The target was the bacterial tRNA(adenine(34)) deaminase.

Target sequence: MQAERFMRRAVELARGNIGQGGRPFGAVLVRDGQVLAEAANGIHLDHDPSAHAEMLAIRRASAVLGTPRLDGCTIYASGHPCPMCLAAMYISGVGEAWYAYSNEDGAPYGLSTTAVYERLMAGPASPGSGLRQLRPEGEDGLYREWAQRCG

Starting nanobody, numbered sequentially along the chain: QVQLVESGGGLVQAGGSLRLSCAASGFTGRPIAMGWYRQAPGKEREFVAAIFILISSAYYADSVKGRFTISRDNAKNTVYLQMNSLKPEDTAVYYCAVDTIDRDNPYNGERYWGQGTQVTVSS

All structures and binding outcomes here were computed, and none was measured in an experiment.

Round 1 applied I53W+I55Y to the binder's CDR2, and the pair was strongly disfavored by the calculation. I53 had only grazed target Y90, while I55 had packed against target L86 and Y99. With aromatic rings at both positions, the model could not place the binder with confidence. Crowding was a plausible cause, though neither edit could be blamed separately. The starting sequence remained the working design.

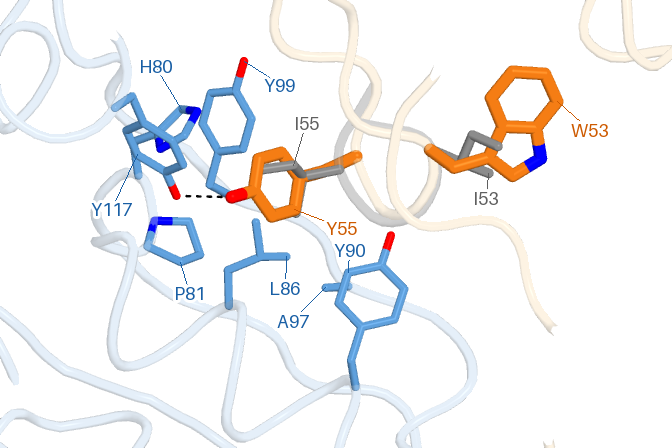
I53W+I55Y near target L86, Y90 and Y99, with old side chains in gray, new ones in orange and target residues in blue. Here and below, any dashes link polar atoms that lie close in one sampled model; the text follows the consensus of the predictions, so the two can differ.

Round 2 made I101F in CDR3, which was predicted to be harmless but no real help. Isoleucine had rested on target Y90, and the broader phenylalanine reached I91 as well. Binder P31 gained a backbone hydrogen bond to Y90, and binder R103 formed a salt bridge with target D71. However, R103 also approached the like charge of target R69, and binder P106 lost its hold on I91. These changes may have cancelled out, and the edit was not kept.

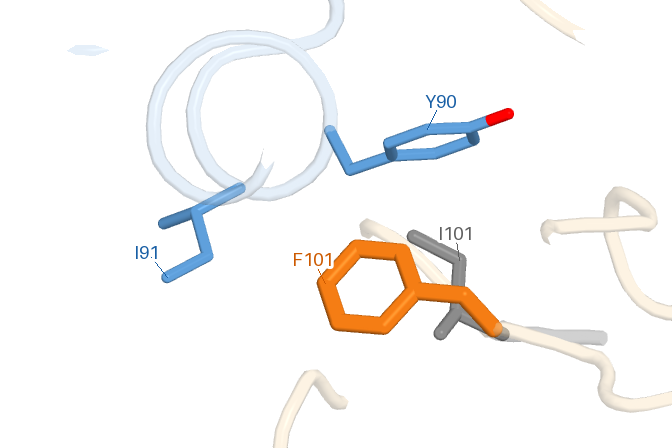
I101F beside target Y90 and I91.

In round 3, L54P in CDR2 left the design less likely to bind, by the model. Leucine had packed against target L86, M89 and Y90 in a helix and E96 and A97 in a strand, while its backbone hydrogen-bonded to Y90. No reliable pose emerged with proline. Its short ring restricts the backbone and removes the amide hydrogen, so it probably could not reproduce that fit. Leucine stayed.

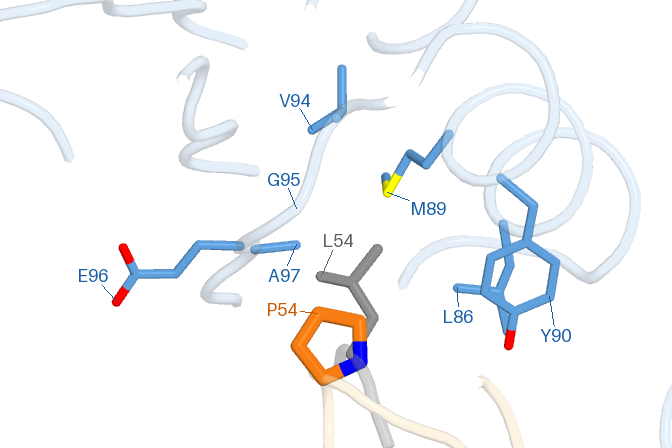
L54P among target L86, M89, Y90, E96 and A97.

Round 4 introduced P106K in CDR3, and the result was superior by the score. Proline had touched only target I91. Lysine kept that contact, extended along S92 and G93, and formed a salt bridge with target D71, although it also lay near the positive R69. A longer, more flexible residue apparently made better use of this edge of the site, where a helix gives way to a loop. The edit entered the working design.

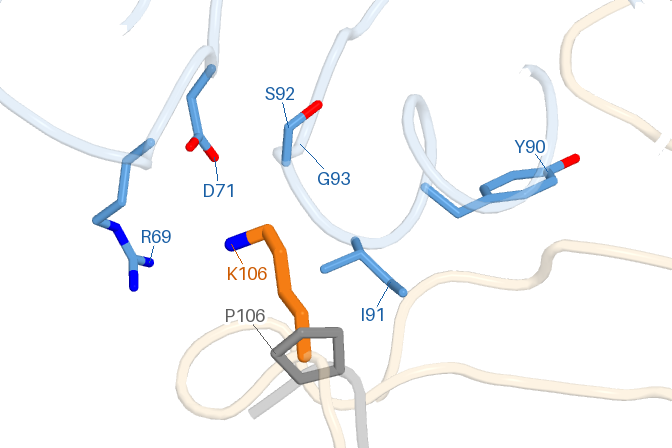
P106K with target R69, D71, I91, S92 and G93.

Round 5 combined L54R+Y107F, in CDR2 and CDR3 respectively, and was expected to hurt binding severely. L54 had been lodged between the target's helix and strand, whereas Y107 had merely brushed target I91. The modelled complex became too uncertain to read new contacts from. Placing a charged arginine in largely nonpolar surroundings seemed the likelier problem, but the pairing left that unproven. Both edits were dropped.

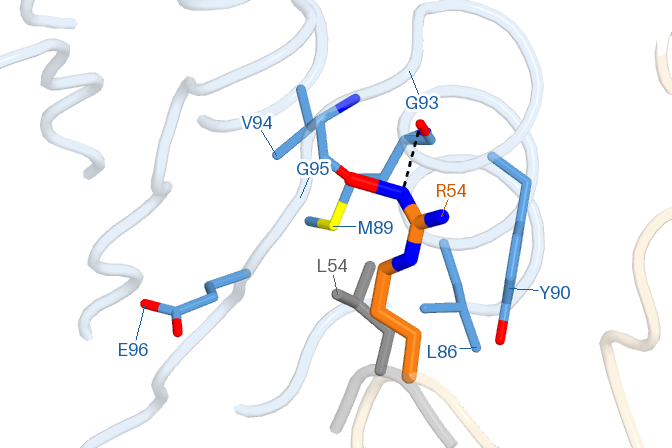
L54R near target L86, M89, Y90 and E96.

Round 6 tested L54K alone, and the calculation disfavored it heavily. Leucine's contacts around target L86, M89 and Y90 gave way to a complex with no dependable arrangement. Target E96 was nearby, but an opposite charge in the neighborhood does not guarantee a salt bridge. Lysine would probably have had to shed water from its charged tip to occupy the place of a branched hydrocarbon. The working design was unchanged.

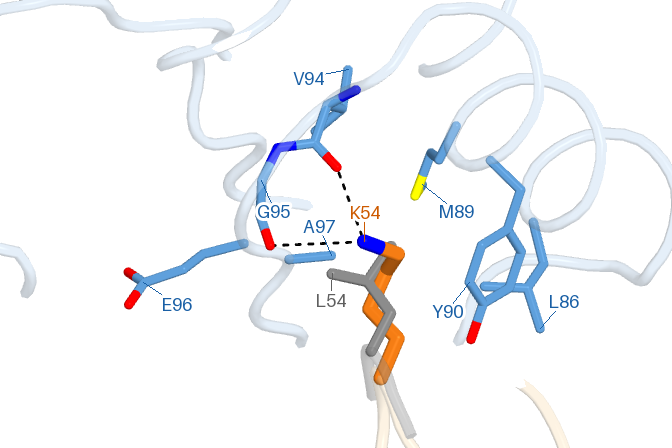
L54K among target L86, M89, Y90, E96 and A97.

In round 7, Y59I in CDR2 made the nanobody more likely to bind, by the model. In the working design, tyrosine had packed on target T114 and Y117. Isoleucine gave up T114 and lay against Y117, E118 and M121, along one face of a helix. The compact, branched side chain may have fitted that face more closely than the long, flat ring. It was carried forward alongside K106.

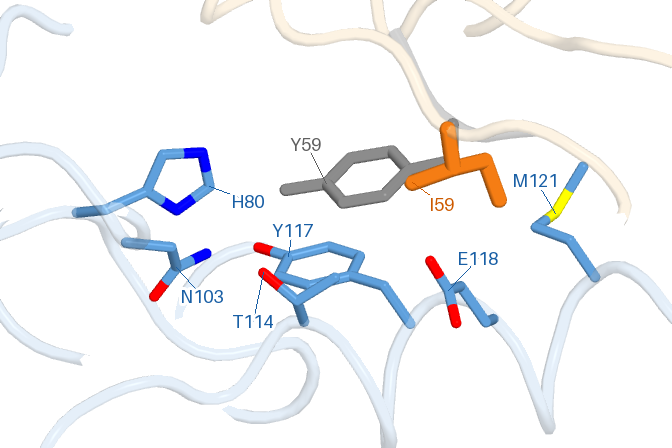
Y59I beside target T114, Y117, E118 and M121.

Round 8 made L54Y, which was predicted to be very harmful. Leucine had fitted against target L86, M89, Y90, E96 and A97, but with tyrosine the model found no convincing way to seat the binder. Tyrosine is uncharged, so charge could not account for every loss at this position. Taken with proline and lysine, it suggested a site selective for shape as well as nonpolar character. Leucine was again retained.

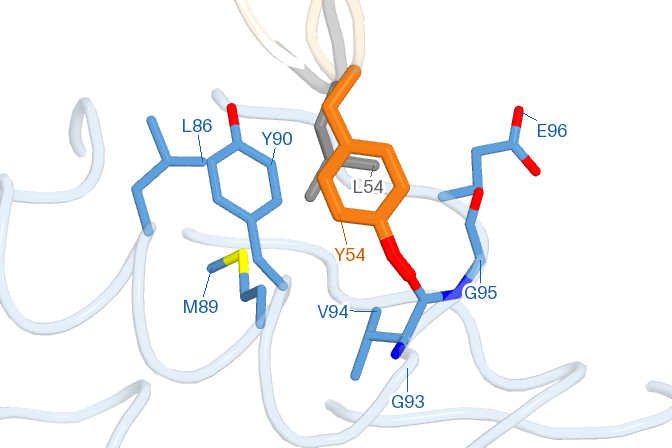
L54Y near target L86, M89, Y90 and E96.

Round 9 paired A50Y+I53M in CDR2, and the design was far inferior by the score. Alanine had made only glancing contact with target M121, and tyrosine now packed against it. Methionine at binder position 53 remained as marginal to target Y90 as isoleucine had been. These contacts did not explain so large a loss, nor show which edit caused it. Neither was adopted.

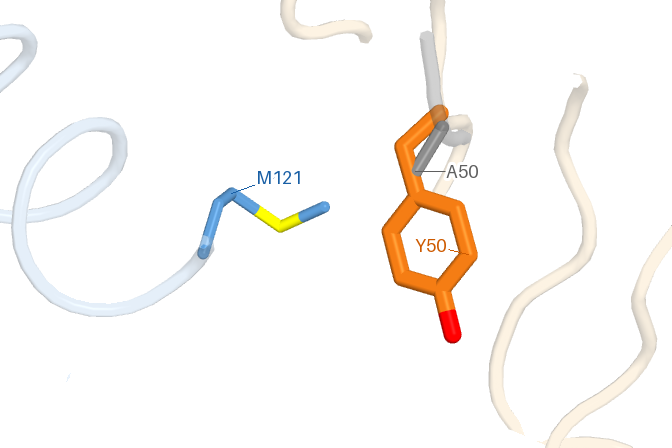
A50Y next to target M121.

Round 10 brought F52L+I55L into CDR2, a combination favored by the calculation. Phenylalanine had touched target L86, Y117 and M121, and the smaller leucine kept L86 and Y117. At binder position 55, isoleucine had by then packed only on L86, and leucine added target P81. Binder S57 shifted its packing from target H80 to Y99, while backbone hydrogen bonds from binder L54 to target Y90 and from binder D104 to target R69 disappeared. The two leucines may have settled better into this nonpolar patch, outweighing the lost bonds. Credit belonged to the pair, and both joined the working design.

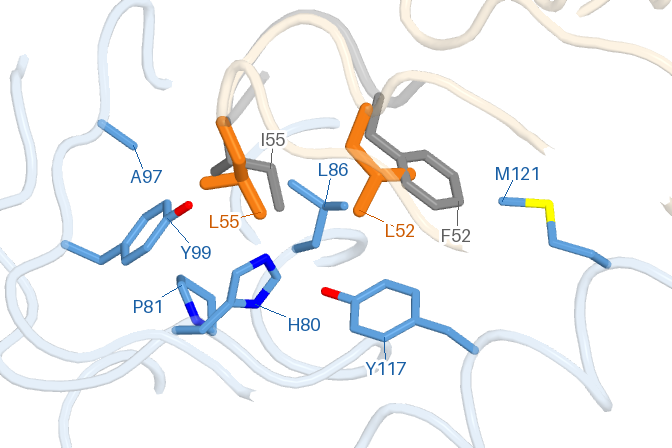
F52L+I55L with target P81, L86, Y117 and M121.

In round 11, K106L in CDR3 was expected neither to help nor to hurt. Lysine had formed a salt bridge with target D71 and packed on I91, S92 and G93. Leucine lost the bridge and G93, kept I91 and S92, and added packing against target R69. A positive charge thus appeared dispensable here, and the earlier gain over proline may have come from reach or backbone freedom, which both replacements offered. Lysine remained in place.

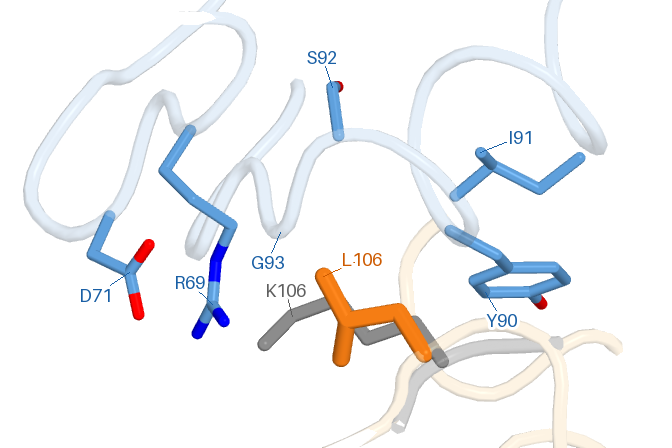
K106L with target R69, D71, I91, S92 and G93.

Round 12 made I101Y in CDR3, and it was predicted to be helpful. Where isoleucine had touched only target Y90, tyrosine covered Y90 and I91. Binder R30 gained packing on Y90, and the backbone hydrogen bond to that residue passed from binder I32 to P31. Binder K106 lost its links to target D71 and I91, and binder R103 moved near the like-charged target R69. Phenylalanine had reached the same two residues in round 2 without benefit, so ring packing alone did not explain the gain. The hydroxyl or the edits accumulated since then might have made the difference. Y101 became part of the working design.

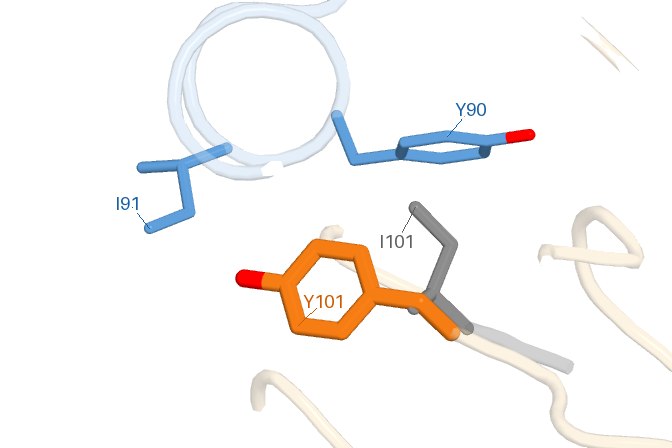
I101Y beside target Y90 and I91.

Round 13 joined L55V in CDR2 with R103I in CDR3 (L55V+R103I), and the result was inferior by the score. Valine kept target P81 but exchanged L86 for Y99. Isoleucine packed on target R69 and S92 and removed the repulsion with R69, yet it sacrificed arginine's salt bridge to D71 and hydrogen bond to the S92 backbone. Binder A50 also lost its packing on target M121, and the backbone bond to Y90 returned from binder P31 to I32. Either the shorter side chain at 55 or the missing polar bonds at 103 could have been responsible, and both edits were discarded.

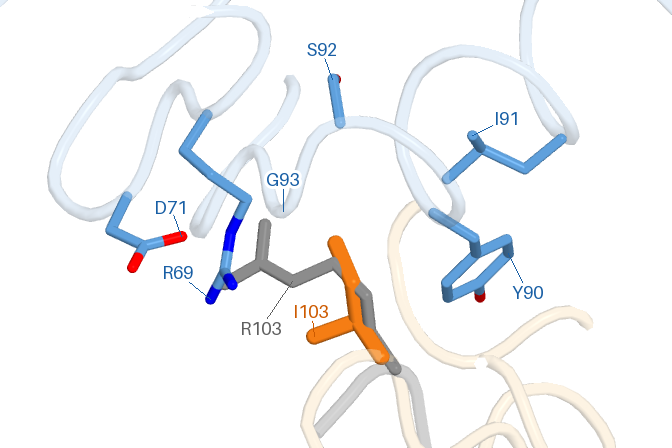
R103I with target R69, D71 and S92.

Round 14 tried A33S in CDR1, and the design was about as likely to bind as before, by the model. Alanine and serine both lay at the very edge of contact with target M121. The added hydroxyl found no evident partner on the target, which was consistent with its lack of effect. The working design kept alanine.

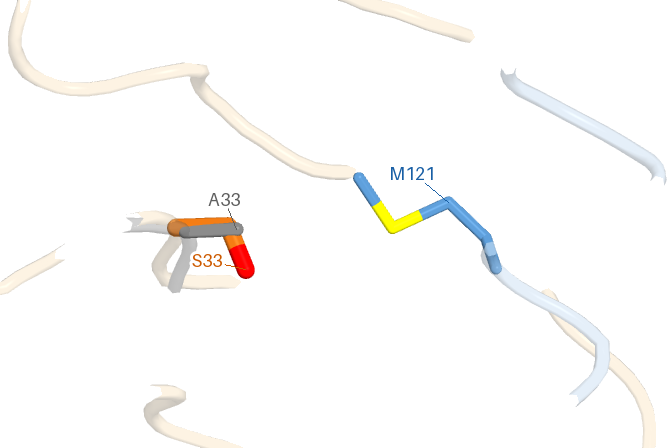
A33S near target M121.

Round 15 put A33M at the same position, and the calculation neither favored nor disfavored it. The longer methionine packed on target M121, which alanine had scarcely reached, and binder R103 gained packing against target R69. These additions brought no predicted advantage, suggesting that position 33 was tolerant and contributed little. The edit was not carried forward.

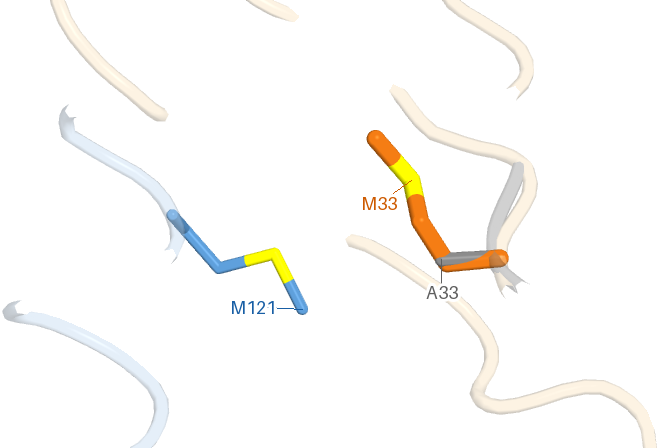
A33M near target M121.

In round 16, D104Q in CDR3 was predicted to be harmless, with no gain either. Aspartate had formed a salt bridge with target R69, while neutral glutamine hardly met that residue. A charge pair on the rim of an interface competes with water and often adds little, which may have been the case here. Aspartate was retained.

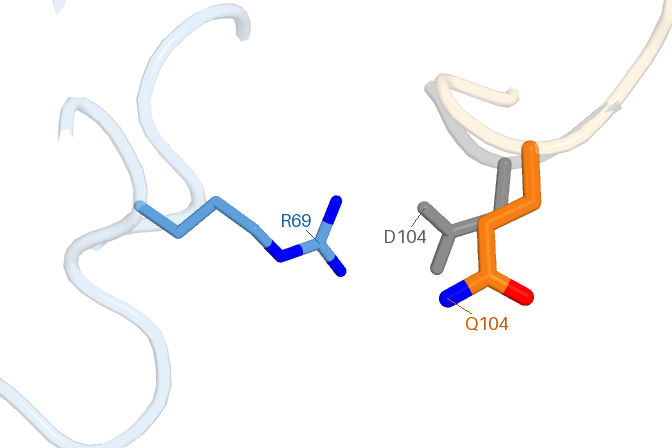
D104Q near target R69.

The best design overall was the one reached in round 12, carrying F52L+I55L+Y59I+I101Y+P106K. It was far superior to the starting nanobody by the score, and its interface was modelled with confidence.

Final sequence: QVQLVESGGGLVQAGGSLRLSCAASGFTGRPIAMGWYRQAPGKEREFVAAILILLSSAIYADSVKGRFTISRDNAKNTVYLQMNSLKPEDTAVYYCAVDTYDRDNKYNGERYWGQGTQVTVSS

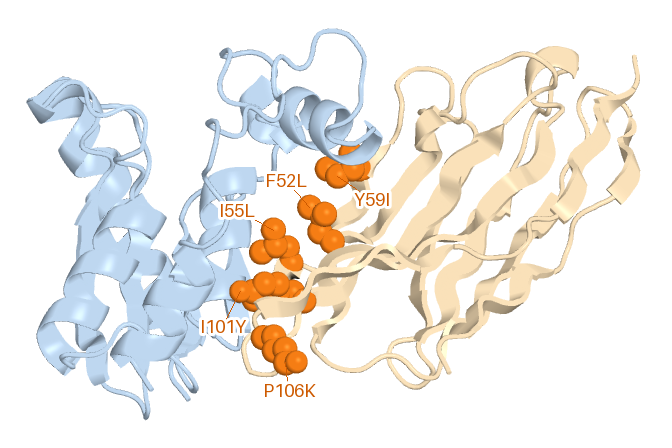
The whole final complex, with the target in pale blue, the binder in pale orange and the side chains that differ from the start as orange spheres.

The predictions favored a core of medium-sized aliphatic side chains in CDR2. Binder L54 was the clearest requirement, set against target L86, M89, Y90, E96 and A97, with its backbone bond to Y90 present again in the final model. Leucines at binder positions 52 and 55 were favored as a pair over target P81, L86 and Y117, and isoleucine was preferred to tyrosine at 59, beside Y117. Around this core, tyrosine at binder position 101 covered target Y90 and I91, while binder R30, P31 and I32 also gathered on Y90. Binder Y37, F47 and A50 packed on target M121.

At the polar rim, the predictions supported keeping binder R103 toward target D71 and S92, although it was never edited alone. They favored lysine over proline at 106 and accepted leucine about equally, even though K106 showed no clear target contact in the final model. Positions 33 and 104 were indifferent to the edits tried. The changes to avoid, by the calculation, were proline, positive charge or a bulky ring at 54, along with the combinations I53W+I55Y, A50Y+I53M and L55V+R103I.